Side-chain swaps in a minibinder designed against a halobacterial acyl-CoA thioesterase

The starting design was a 64-residue minibinder that sat with its first strand along an exposed stretch of backbone on an acyl-CoA thioesterase from Halobacteria, and with the face of its sheet against a target helix. All structures and binding outcomes here were computed, and none was measured experimentally.

Target sequence: MPTVLDTYIENRFRVQPNHANNNGTLHGGHLMKWLDEIGAMSAMRFAGETCVTARVNELDFERPIGIGDTALVEAYVYDAGRTSVHVALRAWREEPRSGETEKTTESSFTFVAIDEENRSTPVPELTVETDEGEQLRRRALKS

Starting binder sequence: MDIEKLKERLPFAAELLAGYTGVKFVSPVRFYGQMSLAVMREDGEYDTLDITEEQAKEVEEFLS

In silico complex, binder last:
């Protein structure tokens, strides 16, 4: 039985010149791809199946991430339906030398688990076994 | 997602996506106060295209 914490994944991406707009900030398309990839990894860890993106819930990139900074992406499953997996996503600008972070977005994506024939397939029940897991779940449900 | 039906219902979306040969997924996204349409291509890469708030609402209604 997967727990909220079992599905927790974070990853870091260096922002390089080829990721940036003309003004030196991370292009929204690259940030979207990174959120989608890390969210899918969290969903697949939960489901044990391939997962495909079905919906992005209201997503607002509040602050730029510049060349030379790190994009830190965090994902975890906070809810599940019969075949759907609801993944909370946060992204941060991280200064690489100090490790200081500034949150730039908070959102959720909905994925659907599919079998080898691309048909939707059932997912396990999500469990919450720790105070930390419950706090994460409550945070995701609030947003 | 049924992109062809989206284009049929929303003429502005048909115009925005006219240059694409394959689109798997679209969604409204706000980027520094600017509403955009995130477009996932067949290769999994995303583009962002400017749209109005009203256009974003029309897409959300289609997706819901």
């Amino acid at each position: 039985m997967p727990t909220v914490l079992d599905t927790y994944i974070e990853n870091r991406f260096r922002v390089q010149p080829n990721h940036a707009n003309n003004n030196g900030t991370l292009h929204g398309g690259h940030l979207m791809k990174w959120l989608d990839e890390i969210g899918a990894m969290s969903a697949m860890r939960f489901a044990g199946e391939t997962c495909v993106t079905a919906r992005v819930n209201e997503l607002d990139f509040e602050r730029p991430i510049g060349i030379g900074d790190t994009a830190l992406v965090e994902a975890y499953v906070y809810d599940a339906g019969r075949t759907s997996v609801h993944v909370a996503l946060r992204a941060w600008r991280e200064e690489p030398r100090s490790g200081e972070t500034e949150k730039t977005t908070e959102s959720s994506f909905t994925f659907v688990a599919i079998d080898e024939e691309n048909r939707s397939t059932p997912v396990p029940e999500l469990t919450v076994e720790t105070d930390e897991g419950e706090q994460l779940r409550r945070r995701a449900l609030k947003s | 997602m049924d992109i062809e039906k989206l284009k049929e219902r929303l003429p502005f979306a048909a115009e925005l996506l006219a240059g694409y040969t394959g689109v798997k997924f679209v969604s409204p996204v706000r980027f520094y106060g600017q509403m955009s349409l995130a477009v996932m291509r067949e290769d999994g890469e995303y583009d962002t295209l400017d749209i109005t708030e009203e256009q974003a609402k029309e897409v959300e209604e289609f997706l819901s």

Binder Arg30 made backbone-to-backbone hydrogen bonds with target Leu59 and Phe61, and its side chain formed a salt bridge with target Asp60. On the same strand, Phe25 lay across target Thr53 to Val56, Ser27 touched target Val56, Val29 sat among target Met32, Leu59 and Phe61, and Phe31 met target Gly28 and Phe61. In the following loop, binder Tyr32 paired with the backbone of target Phe61 and rested along target residues 61 to 64.

At the target helix, binder Tyr46 covered target Gly29, Met32, Lys33 and Asp36. Binder Ala38 and Thr48 touched target Met32 and Gly28, respectively, and binder Glu45 formed a salt bridge with target Lys33. The binder's last helix reached target Arg55 through a salt bridge from Glu60 and a hydrogen bond from the backbone of Leu63. Each step below was made on, and compared with, the best design so far, called the template.

Step 1. Predicted binding with Tyr46→Leu worsened sharply. Leucine kept the contacts with target Gly29 and Met32 but no longer reached Lys33 or Asp36. Elsewhere, binder Phe25 traded target Ala54 and Arg55 for Met32, binder Met40 came against target Asp36, and binder Thr48 left target Gly28. The smaller side chain probably covered too little of the helix. The starting design remained the template.

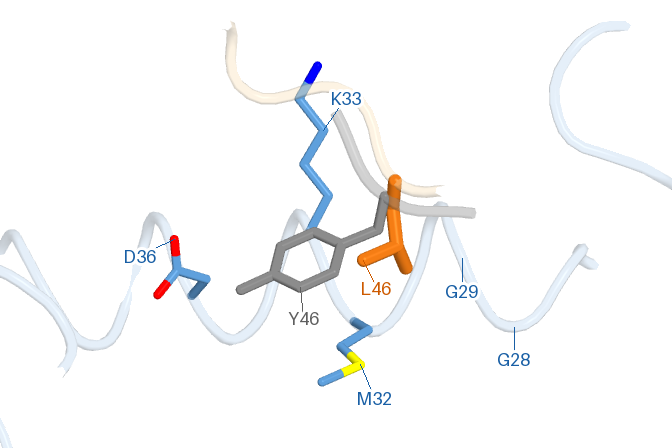
Binder Tyr46→Leu, with the old side chain in gray, the new one in orange, and target Gly28, Gly29, Met32, Lys33 and Asp36 in blue. These views use one predicted model apiece and draw its polar contacts as dashes; the text follows the consensus of the predictions, so the two can differ.

Step 2. The binder bearing Val29→Lys was predicted to engage the target far less tightly than the template did. Valine had occupied a hydrophobic pocket formed by target Met32, Leu59 and Phe61. The variant could not be placed reliably on the target, plausibly because a long, charged side chain is costly to bury there. The swap was dropped.

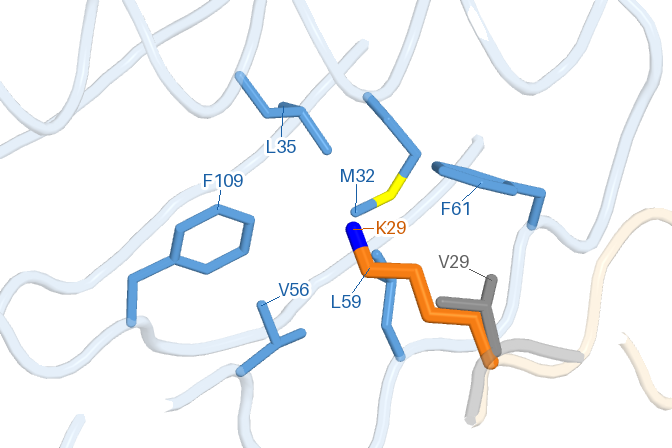
Binder Val29→Lys laid onto the template's pose, with target Met32, Leu35, Val56, Leu59, Phe61 and Phe109.

Step 3. Phe25→Asn together with Tyr46→Trp gave what was predicted to be a better binder than the template. Asn25 gave up the ring's packing across target Thr53 to Val56 and instead hydrogen-bonded to the backbone of target Ala54. Trp46 covered the same helix residues as tyrosine had, with a broader ring. Binder Ser27 gained a hydrogen bond to the backbone of target Val56, while binder Tyr32 lost touch with target Glu62. Either fuller coverage of the helix or the new polar contacts could have helped, and the two swaps were not tested separately. Both were carried into the new template.

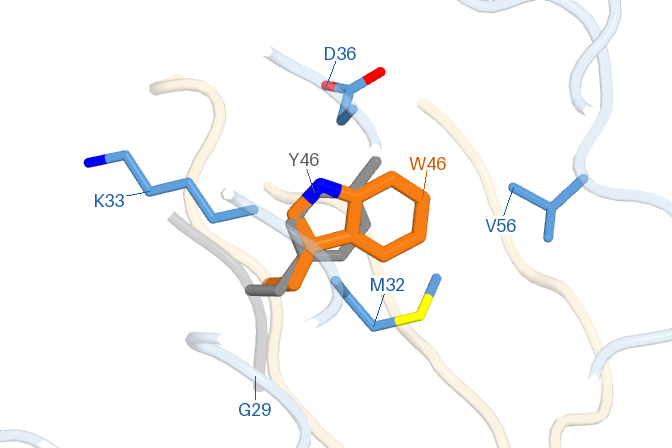
Binder Tyr46→Trp with target Gly29, Met32, Lys33, Asp36 and Val56.

Step 4. Modelled binding with Met40→His held about level. Like methionine, histidine only grazed target Asp36 and Thr53, so neither side chain seemed to contribute much. The hydrogen bonds from binder Asn25 and Ser27 to the target backbone disappeared at no evident cost, which suggested that they were not essential. The template kept Met40.

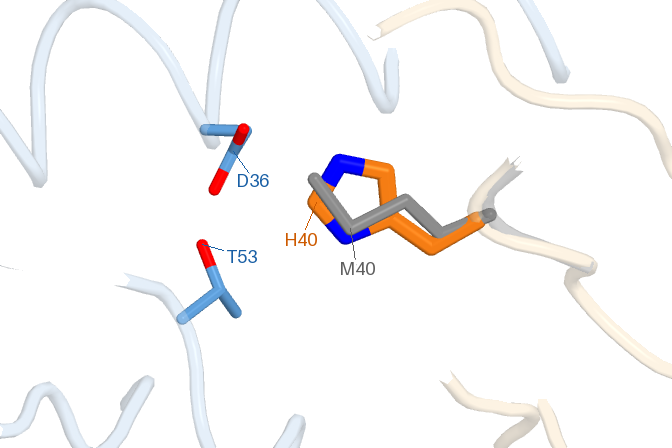
Binder Met40→His with target Asp36 and Thr53.

Step 5. The binder bearing Val29→Met and Leu63→Val was expected to hold the target much less tightly than the template did. Met29 touched target Met32 and Leu59 but not Phe61, while Val63 preserved the backbone hydrogen bond to target Arg55. The salt bridges from binder Arg30 to target Asp60 and from binder Glu60 to target Arg55 were lost. The longer methionine may have unseated the strand, although the swap in the binder helix could also have contributed. Neither was kept.

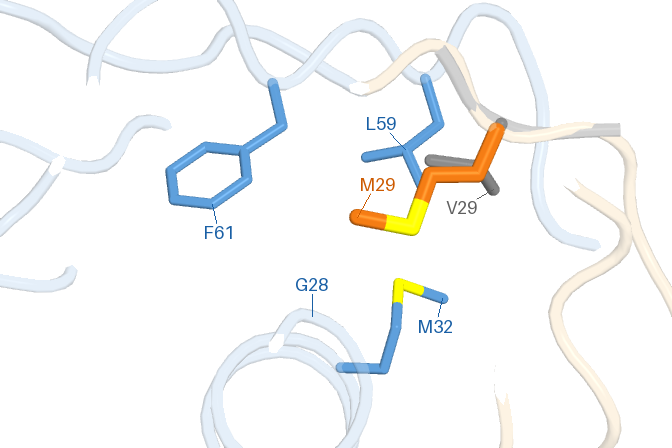
Binder Val29→Met with target Gly28, Met32, Leu59 and Phe61.

Step 6. Tyr32→Glu with Trp46→Phe made for a much poorer predicted binder than the template. Glu32 retained the backbone pairing with target Phe61 and the contact with Pro64, but not the tyrosine's packing against Phe61 and Arg63. Phe46 reached the same target residues as tryptophan had. Binder Val29 came away from target Met32 and Phe61, and binder Arg30 lost its salt bridge. New contacts from binder Phe31 to target Leu59 and from binder Met40 to target Thr53 did not compensate. Reduced aromatic surface at either position could have been responsible, and both swaps were discarded.

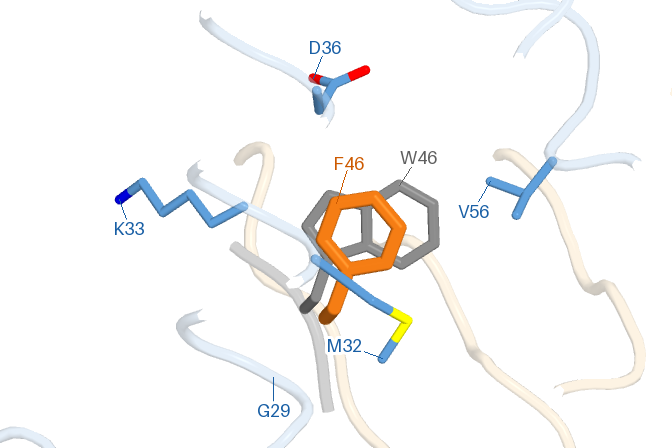
Binder Trp46→Phe with target Gly29, Met32, Lys33, Asp36 and Val56.

Step 7. Computed binding with Pro28→Met and Arg30→His fell steeply. Proline had only brushed target Leu59, and methionine found no consistent partner. His30 kept the backbone pairing but made a hydrogen bond to target Asp60 in place of the salt bridge. Binder Val29 lost target Phe61, and binder Glu60 and Leu63 both released target Arg55. Weaker charge pairing, an altered strand shape, or both may have been the cause. The template was unchanged.

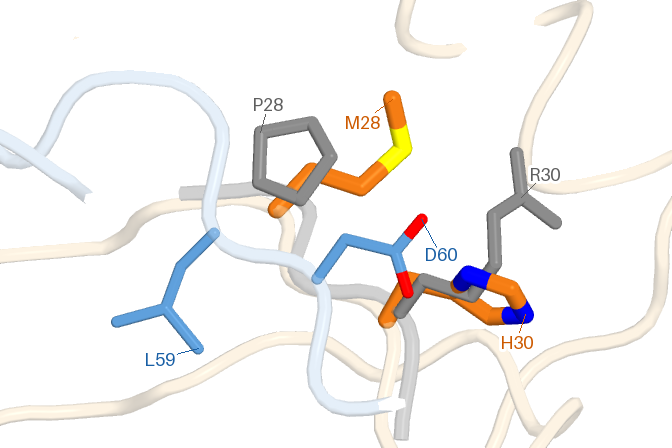
Binder Arg30→His and Pro28→Met with target Leu59 and Asp60.

Step 8. The binder bearing Val29→Leu was predicted to engage the target less tightly than the template did. Leucine stayed against target Met32 and Leu59 but exchanged Phe61 for Val56. Hydrophobic character alone therefore seemed insufficient, and the compact, β-branched valine, which also favors strand geometry, probably fitted better. Val29 was retained.

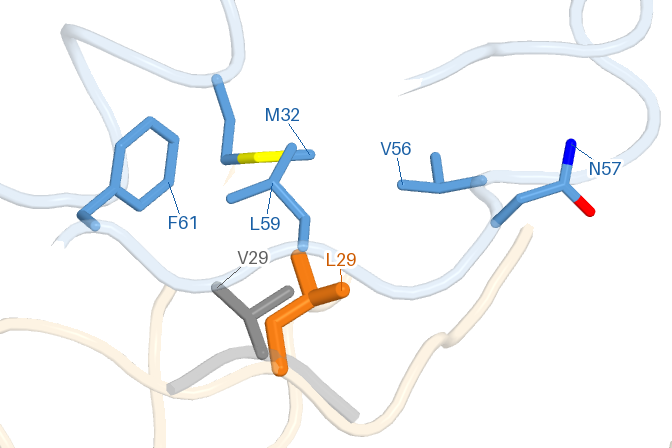
Binder Val29→Leu with target Met32, Val56, Asn57, Leu59 and Phe61.

Step 9. Met40→Lys yielded a better predicted binder than the template. Where methionine had scarcely reached target Asp36 and Thr53, lysine formed a salt bridge with Asp36. Its long, positively charged side chain probably suited this acidic spot in a way that methionine and the mostly neutral histidine had not. The gain came despite the loss of the hydrogen bond from binder Ser27 to target Val56, and of the contacts from binder Val29 to target Phe61 and binder Tyr32 to target Arg63. Lys40 entered the template.

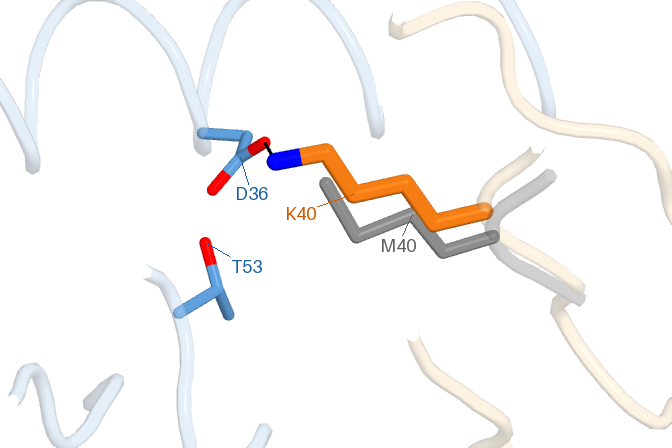
Binder Met40→Lys with target Asp36 and Thr53.

Step 10. Predicted binding with Ser27→Ala improved. Both residues lay against target Val56, but serine had no hydrogen bond to the target in this template, so removing its hydroxyl may have given a better match to a nonpolar neighbor. Binder Asn25 shifted its hydrogen bond from the backbone of target Ala54 to that of Thr53 and also settled against that residue. Binder Tyr32 regained target Arg63. Ala27 was carried forward with Asn25, Lys40 and Trp46.

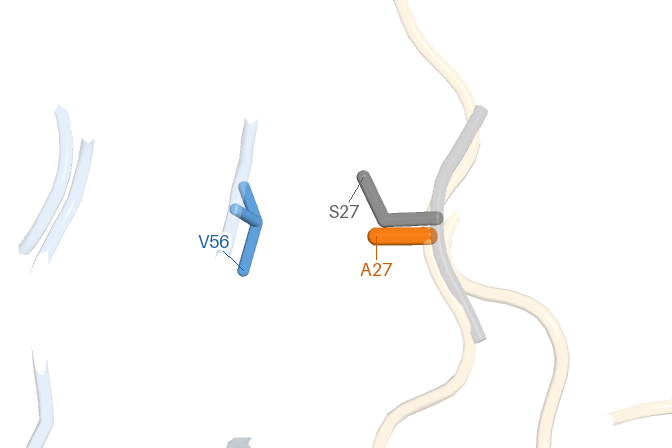
Binder Ser27→Ala with target Val56.

Step 11. The binder bearing Val29→Arg was expected to engage the target far more weakly than the template did. In this template valine again touched target Met32, Leu59 and Phe61, whereas the arginine variant had no dependable bound arrangement. As with lysine, the likely difficulty was bulk and charge in a small nonpolar site. The swap was set aside.

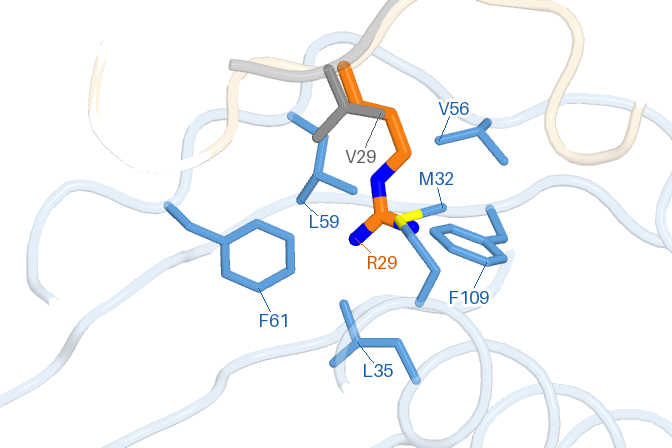
Binder Val29→Arg laid onto the template's pose, with target Met32, Leu35, Val56, Leu59, Phe61 and Phe109.

Step 12. Val29→Glu with Trp46→Val produced a far poorer predicted binder than the template. The template's Trp46 had both covered the target helix and hydrogen-bonded to target Asp36. The variant's position was too uncertain for contacts to be assigned. A carboxylate directed at the hydrophobic pocket and a short side chain in place of the indole were each plausible causes, but their effects could not be separated. Neither swap was adopted.

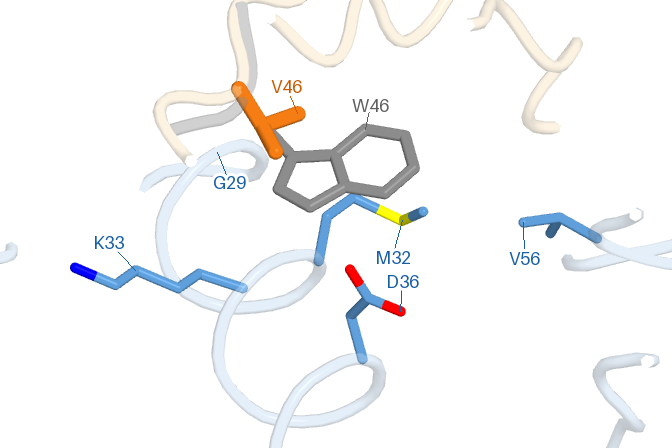
Binder Trp46→Val laid onto the template's pose, with target Gly29, Met32, Lys33, Asp36 and Val56.

Step 13. Modelled binding with Trp46→Leu and Leu63→Asn worsened greatly. No trustworthy complex emerged, so the fate of the helix contacts and of the backbone hydrogen bond from binder residue 63 to target Arg55 was unknown. Step 1 cast suspicion on leucine at position 46, though a polar asparagine might also have disturbed the binder's last helix. The template stood.

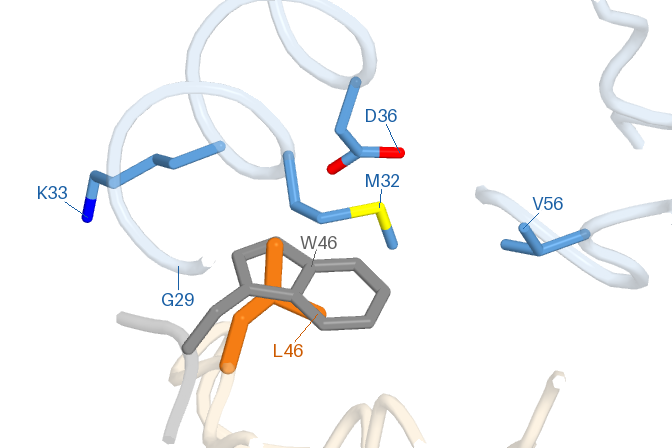
Binder Trp46→Leu with target Gly29, Met32, Lys33, Asp36 and Val56.

Step 14. The binder bearing Ser64→Arg was predicted to engage the target about as tightly as the template did. Serine and arginine alike made only glancing contact with target Arg55, and nothing else at the interface changed. The binder's terminal residue was apparently too peripheral for the added charge to matter. Ser64 was retained.

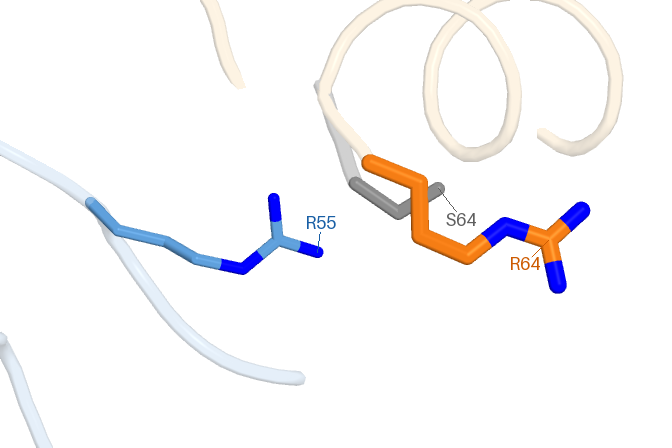
Binder Ser64→Arg with target Arg55.

Step 15. Trp46→Leu on its own gave a much poorer predicted binder than the template. The swap removed the ring that had spanned target Gly29, Met32, Lys33 and Asp36, along with the side chain's ability to hydrogen-bond, and the variant could not be positioned with confidence. Leucine here was thus enough to cause a large loss without Leu63→Asn. Glycine leaves a shallow patch on a helix, which a flat ring probably covered better than a branched aliphatic group could. Trp46 stayed.

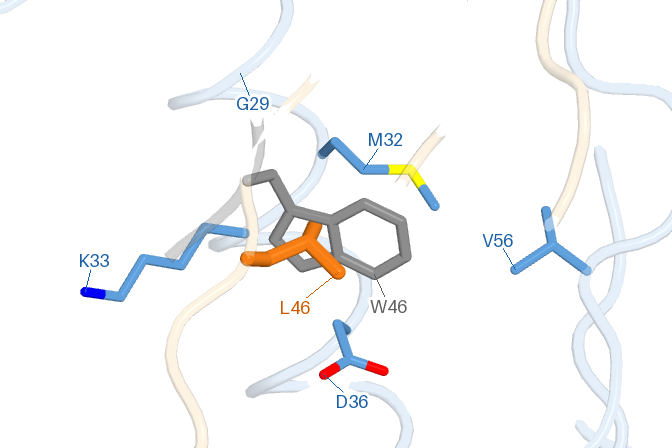
Binder Trp46→Leu beside target Gly29, Met32, Lys33, Asp36 and Val56.

Step 16. Computed binding with Pro28→Leu dropped sharply. Both residues merely skimmed target Leu59, so their own contacts did not explain the result. Elsewhere, binder Asn25 lost its packing against target Thr53, binder Arg30 its salt bridge with target Asp60, and binder Thr48 its contact with target Gly28. Proline's restricted backbone may have held the strand in a suitable shape, an inference also consistent with step 7. The swap was rejected.

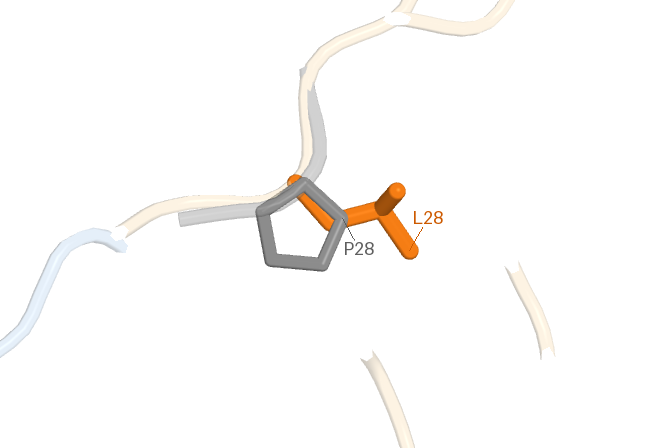
Binder Pro28→Leu, with no target residue near enough to be drawn.

Step 17. The binder bearing Phe31→Leu was expected to hold the target about as tightly as the template did. Leucine kept the contacts with target Gly28 and Phe61 and gave up those with target Leu31 and Met32. A smaller hydrophobic side chain seemed adequate here but offered no clear advantage, and the template kept Phe31.

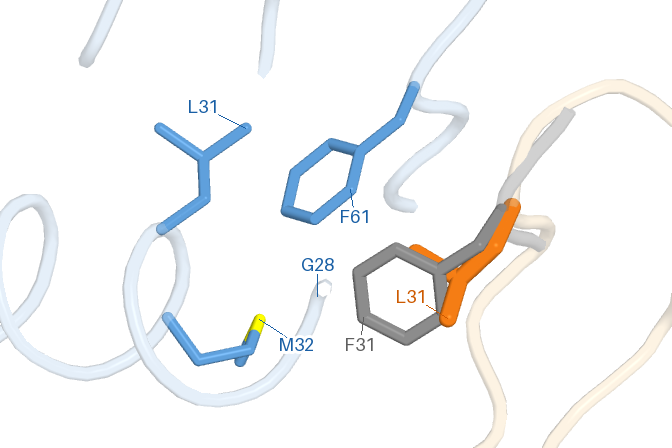
Binder Phe31→Leu with target Gly28, Leu31, Met32 and Phe61.

Step 18. Val29→Trp resulted in a far poorer predicted binder than the template. Valine had nestled among target Met32, Leu59 and Phe61, but no reliable placement was found with tryptophan. The indole was presumably too large for the space, suggesting that bulk could disrupt this site even without charge. The template was left as it was.

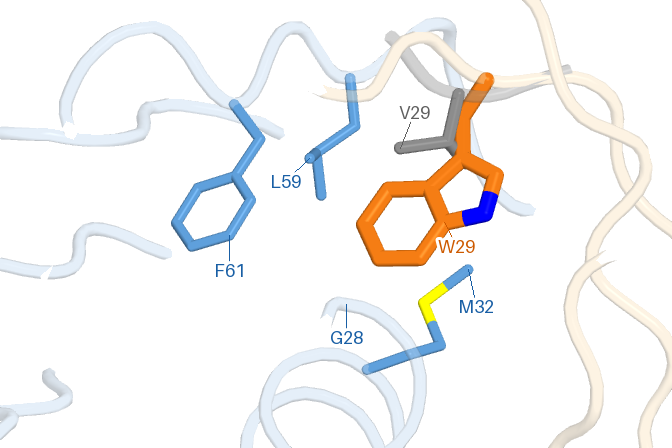
Binder Val29→Trp with target Gly28, Met32, Leu59 and Phe61.

Step 19. Predicted binding with Tyr32→Ile held roughly steady. Isoleucine preserved the backbone pairing with target Phe61 and the contacts with target Arg63 and Pro64. It lost the tyrosine's packing against Phe61 and its hydrogen bond to the backbone of target Leu26. The ring and hydroxyl thus appeared dispensable when another nonpolar side chain lay along this target loop. The swap was not carried forward.

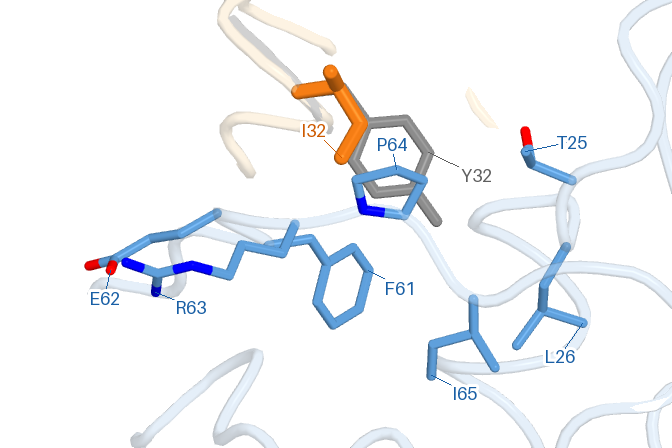
Binder Tyr32→Ile with target Thr25, Leu26 and Phe61 to Ile65.

The best design overall was the one made in step 10, carrying Phe25→Asn, Ser27→Ala, Met40→Lys and Tyr46→Trp. It was predicted to bind far better than the starting design, and its interface was modelled with confidence.

Final binder sequence: MDIEKLKERLPFAAELLAGYTGVKNVAPVRFYGQMSLAVKREDGEWDTLDITEEQAKEVEEFLS

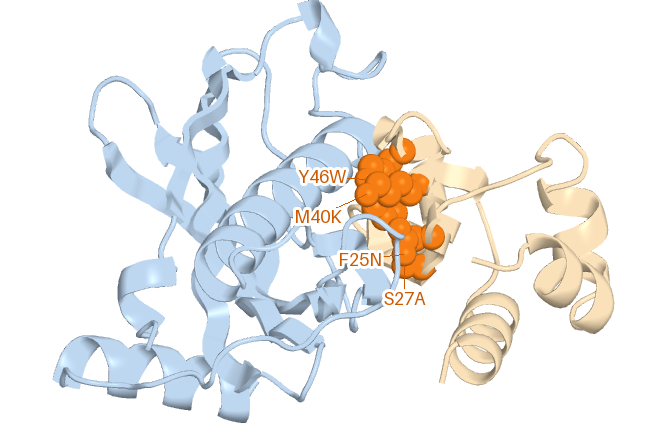
The whole final complex, with the target in pale blue, the binder in pale orange, and the side chains that differ from the start as orange spheres.

Taken together, the predictions favored a binder that paired its backbone with target Leu59 and Phe61 through positions 30 and 32, and anchored itself through the side chains at 29 and 46. Binder position 29 called for a small hydrophobic residue, with valine preferred to every alternative tried. Position 46 called for a broad aromatic ring across target Gly29, Met32, Lys33 and Asp36. Tyrosine served, and tryptophan was part of an improved design, though its separate benefit was not established.

Around these anchors, the predictions favored lysine at binder position 40 opposite target Asp36, alanine at 27 against target Val56, and proline at 28, probably for backbone shape. Binder Arg30 opposite target Asp60 and binder Asn25 beside the target backbone also belonged to the best design, but neither was tested alone. Leucine at 31, isoleucine at 32 and arginine at 64 were each tolerated without gain. The changes to avoid, for the sake of predicted binding, were charge or added bulk at 29, a smaller aliphatic side chain at 46, and replacement of Pro28, however little it touched the target.